# Fitting a helical minibinder to a polyketide cyclase / dehydrase

How can a small binder cover exposed hydrophobic side chains while accommodating the charges around them? This site posed that problem, with tryptophan, phenylalanine and aliphatic residues flanked by arginines and aspartates. The target was a Chromatiaceae protein annotated as polyketide cyclase / dehydrase and lipid transport, possibly just one domain of it.

Target sequence: MIKAQASTLIRRPPAPVFEFVADNFHRNYPRWSPEVKQFQVLSEGAIRTGWRARQVRVDVGRRTEATFRVSGYEPGRRLSFEGISRPFRVDYRFEPVHHHTRVTFTFELPRLELMWRPFERLIRATVQDSAERLVQNVKRLAEAELPAPDLRSPSGDALD

Starting binder: MSRREELEEEIKENEEFKDKLKKMLKELKESDDDDDGSDDIFFIKELLKELMKQMKKLEKKYE

Co-folded model of the target and the binder:
């Protein structure tokens, strides 16, 4: 099994962060994961358990196609996916930290193809690096686009 | 096992990985199935890049 996990503190309130990442996943996912080259929603309606999508990714030159579904949805707290065509799991967890949000991203791949199993340590390192970049991308986008918490902070470059 | 022995074992493992990846790369270039082999060739090259990065980090610890 390969498991990668990364966390970051996003200096924005949990409700907007969850809305940006989870409720608007269909709009925003390729923005924090530029490896996604095609993304197609397969379900009607809002993000919820059973919602399905298809993606094509190019990771370090390797093109893959996967269909996946939402396997868990806890408003304000959690969004998770599982692969339909390929066996993987993804989890986004959102925890309030004062007026900010800790986002934890987890990726699990239960089995490597036989050809790649001798290199599991290297593949794990690569996947871990990707997870770390992902949470930093989410952080940058959210902090650039979402309103700061209402702390009555002194004005800097932001509009009050 | 001592910290030095652990480091030496990691270096040995990395050299074995390098040799295996280079052998796989050579075999894929010789077997020549144009499109599918190209994706694996690129993936092997990226694994070699990650391996060399890890080996450099290990050399700095040894120094």

All structures and binding effects here were computed, and only experiments could confirm them.

Each variant was compared with the reference, the best design up to that point. Below, residues numbered 59 and above belong to the target, and lower numbers to the binder.

## The two helices and the hydrophobic patch

Phe42→Tyr/Glu46→Asp changed helix 2 residues that lay against the target's Gly61 and Val60, respectively. The variant underperformed in silico. It had no reliable binding pose, so the contacts could not explain the loss.

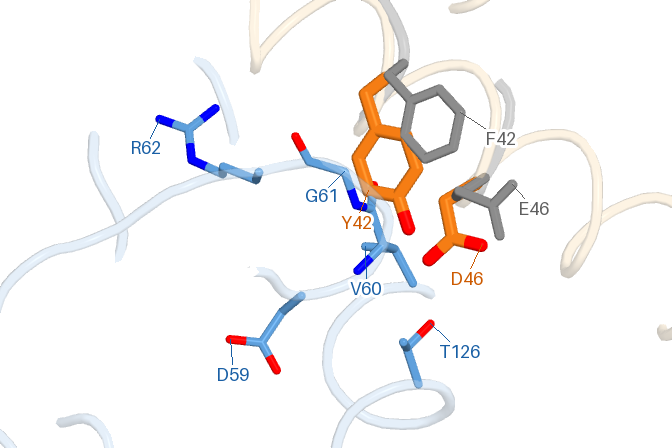
Phe42→Tyr/Glu46→Asp laid onto the earlier pose near Val60 and Gly61, with old side chains gray, new ones orange and target residues blue. The close-ups each come from a single predicted structure, whose polar contacts are dashed; the text goes by what most predictions agree on, which may be fewer bonds.

Phe17→Val/Phe43→Met replaced two rings. On helix 1, Phe17 had touched Phe119, Arg121 and Leu122; on helix 2, Phe43 had touched Val60, Arg62, Trp116 and Ile123. The pair was predicted to be tolerated, with no gain, and was not kept. Val17 retained only Phe119, Met43 only Trp116, and Glu13 lost its salt bridge to Arg121. These losses left the even outcome unexplained.

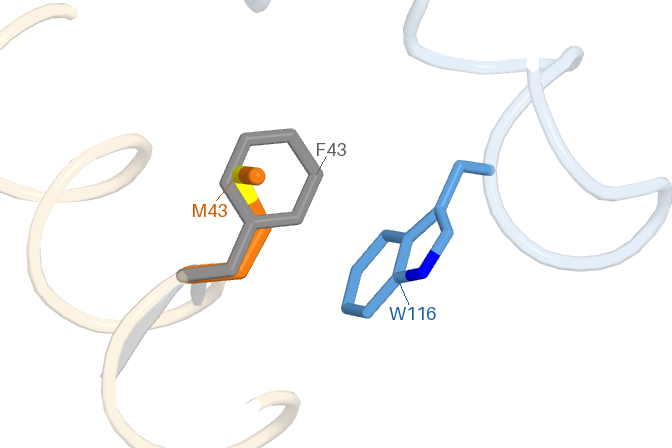
Phe43→Met beside the target's Trp116, with the old binder laid onto the new pose.

Lys20→Leu altered a helix 1 residue resting on Phe119. The variant performed like the reference in silico and was set aside. Leucine kept the contact, suggesting that lysine's charge mattered little there.

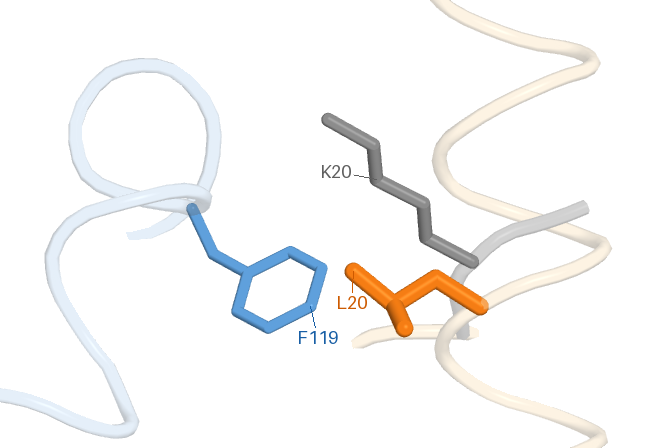
Lys20→Leu beside the target's Phe119.

Leu21→Phe enlarged the next residue, which also touched Phe119. This was predicted to be damaging. No dependable pose emerged; a rigid ring may have fitted poorly in the space leucine occupied.

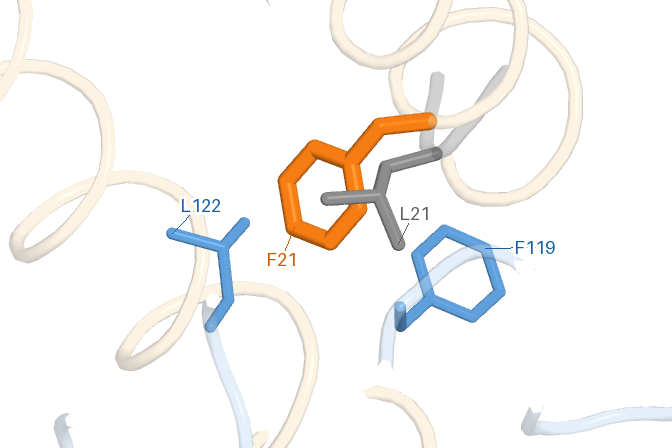
Leu21→Phe with the target's Phe119 and Leu122.

Phe43→Tyr added a hydroxyl to the ring that met Val60, Arg62, Trp116 and Ile123. The variant outperformed the starting design in silico and became the reference. Tyr43 kept those partners except Ile123, and may have suited the boundary between nonpolar surface and arginine, although no hydrogen bond from it appeared. Elsewhere, Glu10 gained a salt bridge to Arg121, Glu50 shifted from Ala125 to Thr126, Leu47 left Ile123, and Gln54 lost its hydrogen bond to Arg121.

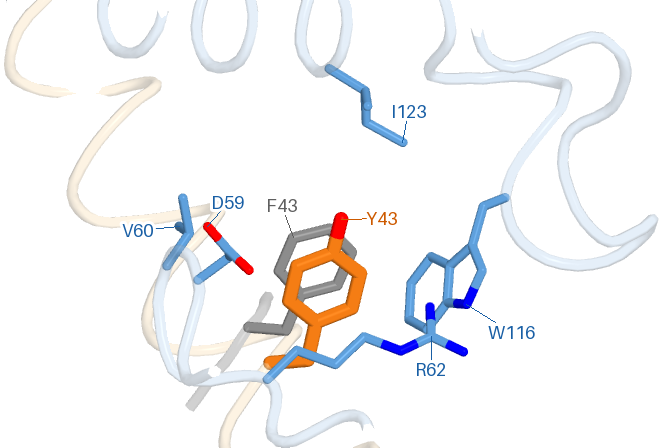
Phe43→Tyr among the target's Val60, Arg62, Trp116 and Ile123.

## Polar residues around the rim

Asp40→Gly/Glu46→Asp shortened two helix 2 acids, the first then touching Met115 and the second Val60 and Gly61. The pair was predicted to be severely damaging and gave no trustworthy pose. Asp46 had now appeared in two losing variants, but never alone, so its share was uncertain.

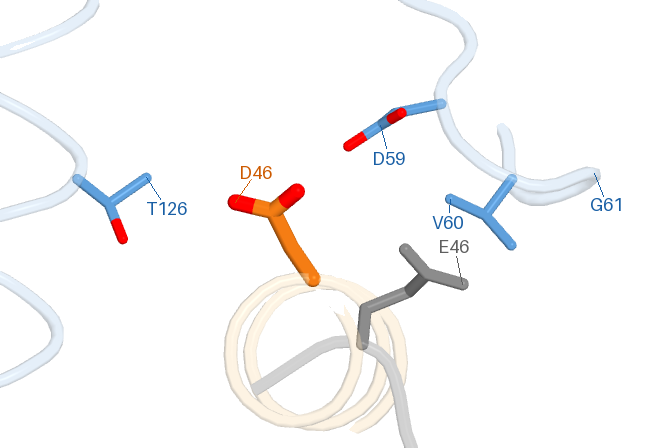
Glu46→Asp near the target's Asp59, Val60 and Gly61.

Gln54→Phe put a ring on helix 2 where glutamine had only grazed Arg121, Leu122 and Ala125. It underperformed in silico. Its placement was uncertain, but a bulky nonpolar group may have been ill suited to this partly charged edge.

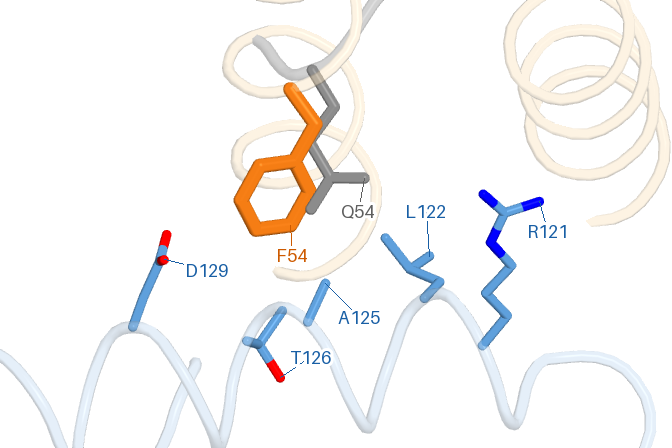
Gln54→Phe near the target's Arg121, Leu122, Ala125 and Asp129.

Asn14→His/Lys20→His replaced helix 1 residues that hydrogen-bonded to Arg121 and leaned on Phe119, respectively. The variant fell far below the reference in silico. Without a credible pose, neither histidine could be singled out.

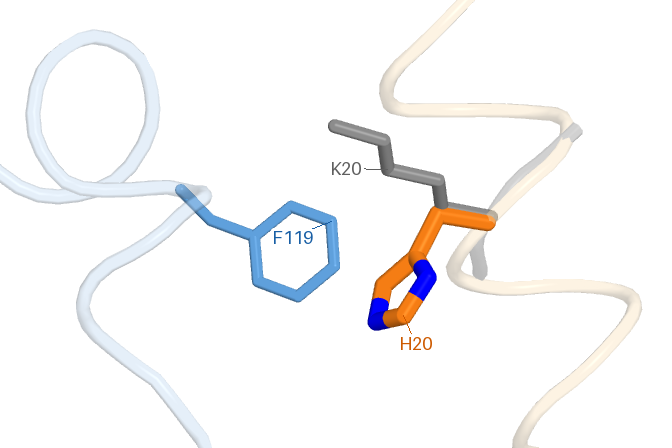
Lys20→His beside the target's Phe119, with the variant laid onto the earlier pose.

Glu46→Gly removed the side chain lying against Val60 and Gly61. This was predicted to be strongly advantageous, and the variant became the reference. Gly46 merely brushed Val60. Since glycine usually destabilizes helices, the gain probably came from removing a carboxylate from beside a nonpolar loop and the acidic Asp59. That reading also fitted the losing Asp46 variants, which had kept the charge.

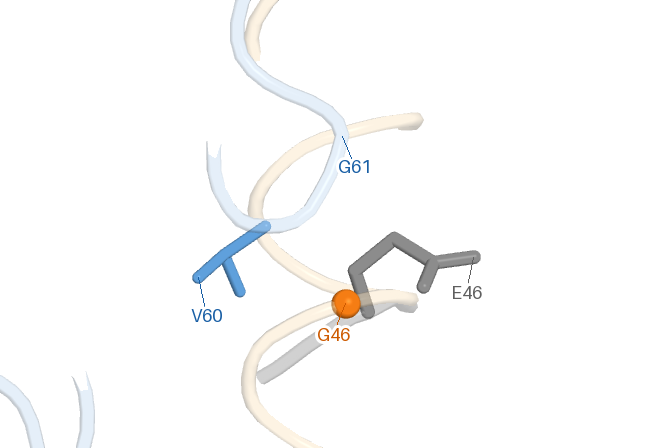
Glu46→Gly beside the target's Val60 and Gly61.

## Contacts along the target's helical face

Glu50→Gln/Leu51→Ile changed neighbors on helix 2. Glu50 had touched Thr126, close to the like-charged Asp129, and Leu51 had touched Leu122. The variant underperformed in silico. Yet Gln50 kept Thr126, reached Leu122 and hydrogen-bonded to Asp129, while Ile51 still met Leu122. These contacts did not account for the loss, though isoleucine's branching near the backbone might have been a cost.

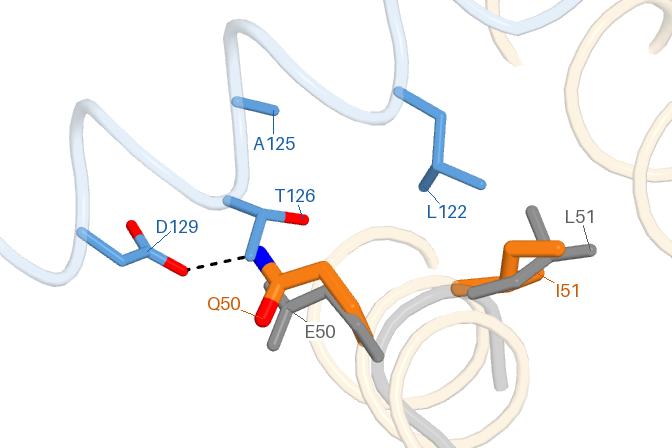
Glu50→Gln/Leu51→Ile facing the target's Leu122, Thr126 and Asp129.

Leu21→Tyr placed a polar ring where leucine had touched Phe119. The substitution was predicted to be highly damaging, and no pose could be assigned with confidence. Together with Phe21, it suggested too little room for a ring, perhaps with an added penalty for burying a hydroxyl.

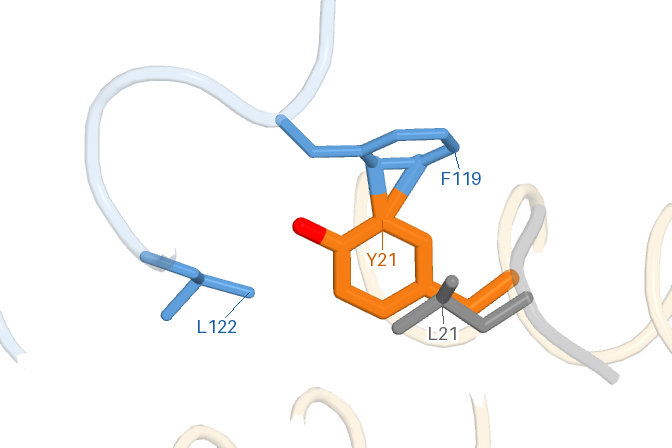
Leu21→Tyr with the target's Phe119 and Leu122.

Glu13→Trp replaced a helix 1 acid that lay along Arg121 and formed a salt bridge with it. The variant underperformed by a wide margin in silico. Trp13 hardly reached the arginine, and Asn14 lost its hydrogen bond to it. Tryptophan can stack on arginine, but here it apparently offered no substitute for charge pairing.

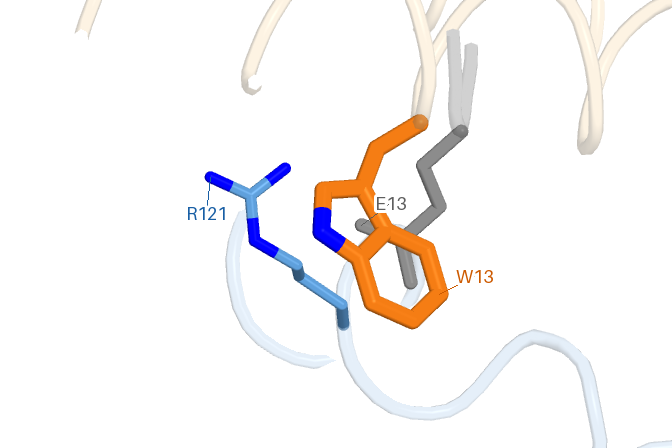
Glu13→Trp beside the target's Arg121.

Lys20→Leu/Glu50→Thr changed the lysine on Phe119 and the glutamate by Thr126 and Asp129. The predicted damage was large. Leu20 kept Phe119, while Thr50 touched Leu122 and Thr126. Leu20 alone had been tolerated in an earlier reference, so suspicion fell on threonine, a poor helix former. Again, removing the charge near Asp129 had not sufficed for a gain.

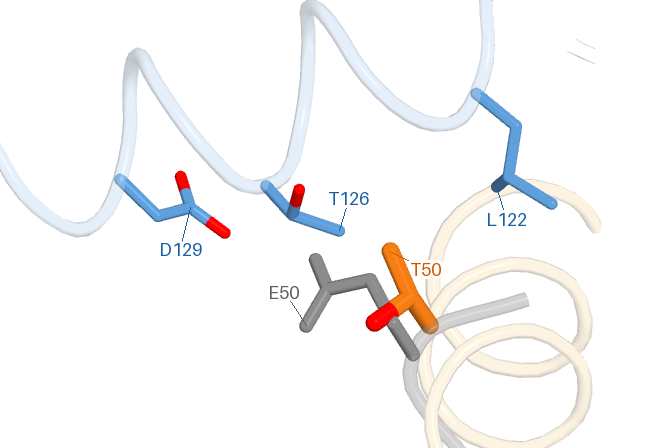
Glu50→Thr near the target's Leu122, Thr126 and Asp129.

Phe17→Trp enlarged the ring against Phe119, Arg121 and Leu122. It underperformed in silico. Trp17 kept these partners and hydrogen-bonded to the Pro118 backbone, but Glu13 no longer lay along Arg121 and Asn14 lost its hydrogen bond there. The larger ring may have cost its neighbors more than it gained.

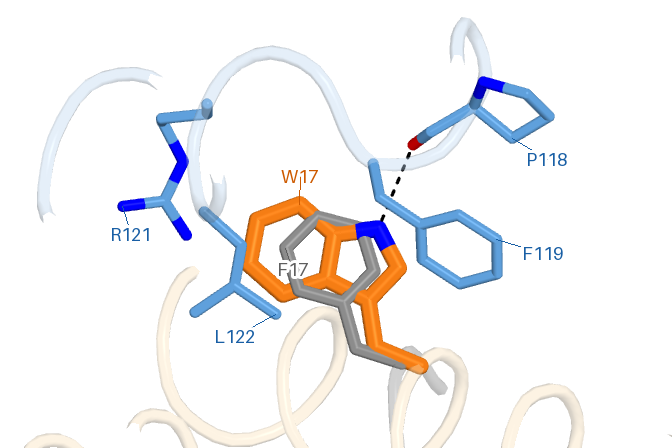
Phe17→Trp among the target's Pro118, Phe119, Arg121 and Leu122.

## Around the target's Trp116, Arg121 and Phe119

Met24→Val/Asp40→Tyr altered both helices. Both old residues had touched Met115 and Trp116, and Met24 also Phe119. The pair was predicted to be very damaging and yielded no convincing pose. Valine's short reach or tyrosine's bulk could have been responsible.

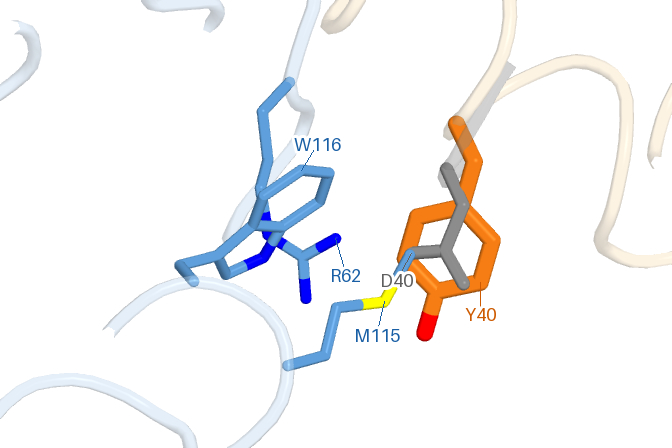
Asp40→Tyr near the target's Arg62, Met115 and Trp116.

Glu10→Gln/Asn14→Thr changed two helix 1 partners of Arg121, held by a salt bridge and a hydrogen bond, respectively. The variant underperformed in silico. Neither new residue maintained contact with the target, so giving up these interactions without replacement was the likely cost.

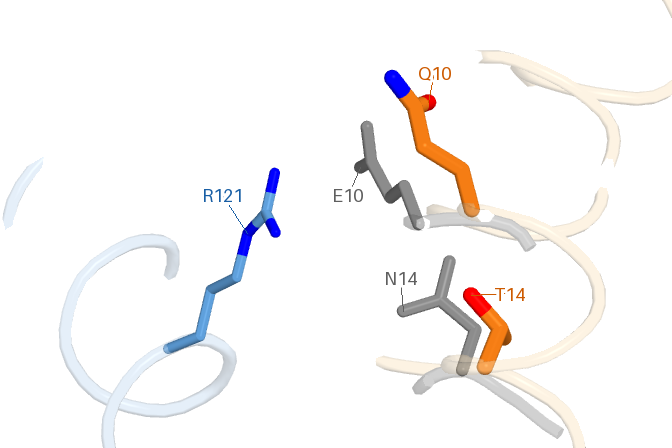
Glu10→Gln/Asn14→Thr near the target's Arg121.

Asn14→Tyr/Asp39→Asn replaced the asparagine bonded to Arg121 and a helix 2 aspartate with no stable target contact. The pair was predicted to be advantageous and became the reference. Tyr14 rested on Leu122, Asn39 lay against Arg63 and hydrogen-bonded to its backbone, and Gln54 gained contact with Ala125. Added nonpolar burial, the new hydrogen bond, or both may have helped; neither substitution was tested alone.

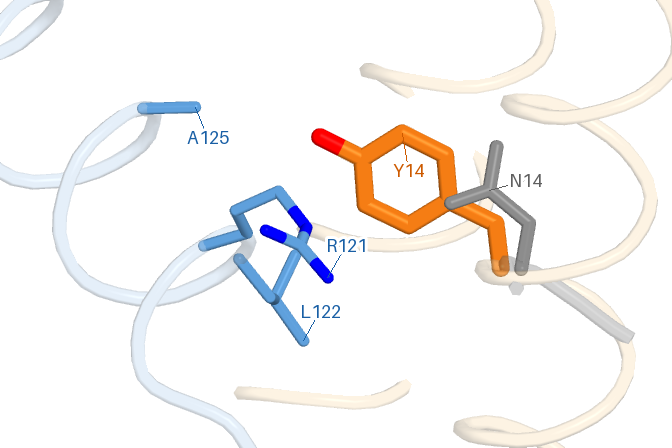
Asn14→Tyr near the target's Arg121, Leu122 and Ala125.

Lys20→Gly deleted a side chain lying on Phe119. It was predicted to be tolerated, without benefit, and was not adopted. Gly20 scarcely touched Phe119, and Met24 lost Met115. As with Leu20, the result suggested that this lysine contributed little.

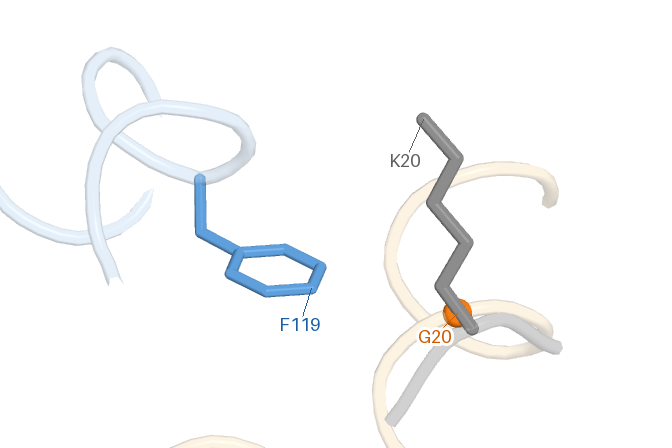
Lys20→Gly beside the target's Phe119.

## What the site favors

The best design carried Asn14→Tyr/Asp39→Asn/Phe43→Tyr/Glu46→Gly. It far outperformed the starting binder in silico, and its interface was predicted with confidence.

Final binder: MSRREELEEEIKEYEEFKDKLKKMLKELKESDDDDDGSNDIFYIKGLLKELMKQMKKLEKKYE

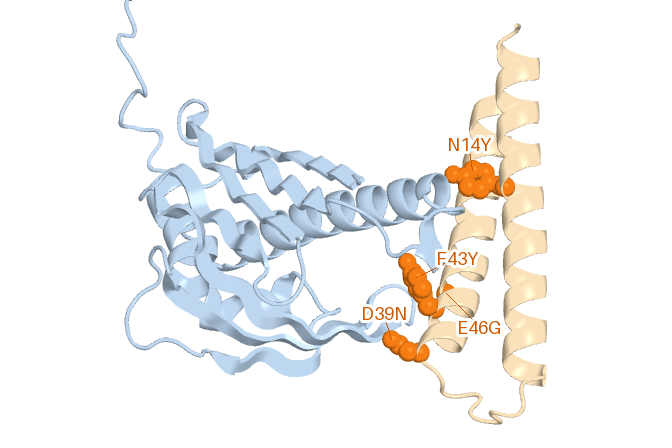
The final complex, with the target pale blue, the binder pale orange and side chains that differ from the start as orange spheres.

The predictions favor a nonpolar core over the target's Trp116, Phe119 and Leu122, supplied by the binder's Phe17, Leu21, Met24, Ile44, Leu47 and Leu51. Size matters: leucine is preferred to a ring at 21, and phenylalanine to tryptophan at 17. Position 20 accepts lysine, leucine or glycine.

At the rim, the predictions favor Glu13 paired with Arg121, Tyr43 against Val60, Arg62 and Trp116, and glycine in place of an acid at 46. Tyr14 and Asn39 are supported as a pair. Near Asp129, the final model has a hydrogen bond from Gln54 and a salt bridge from Lys57.

They argue against bulky aromatics at 13 and 54, and against dropping Arg121 contacts with nothing in return. Asp40 and Glu50 are safest retained, although the evidence comes only from paired substitutions.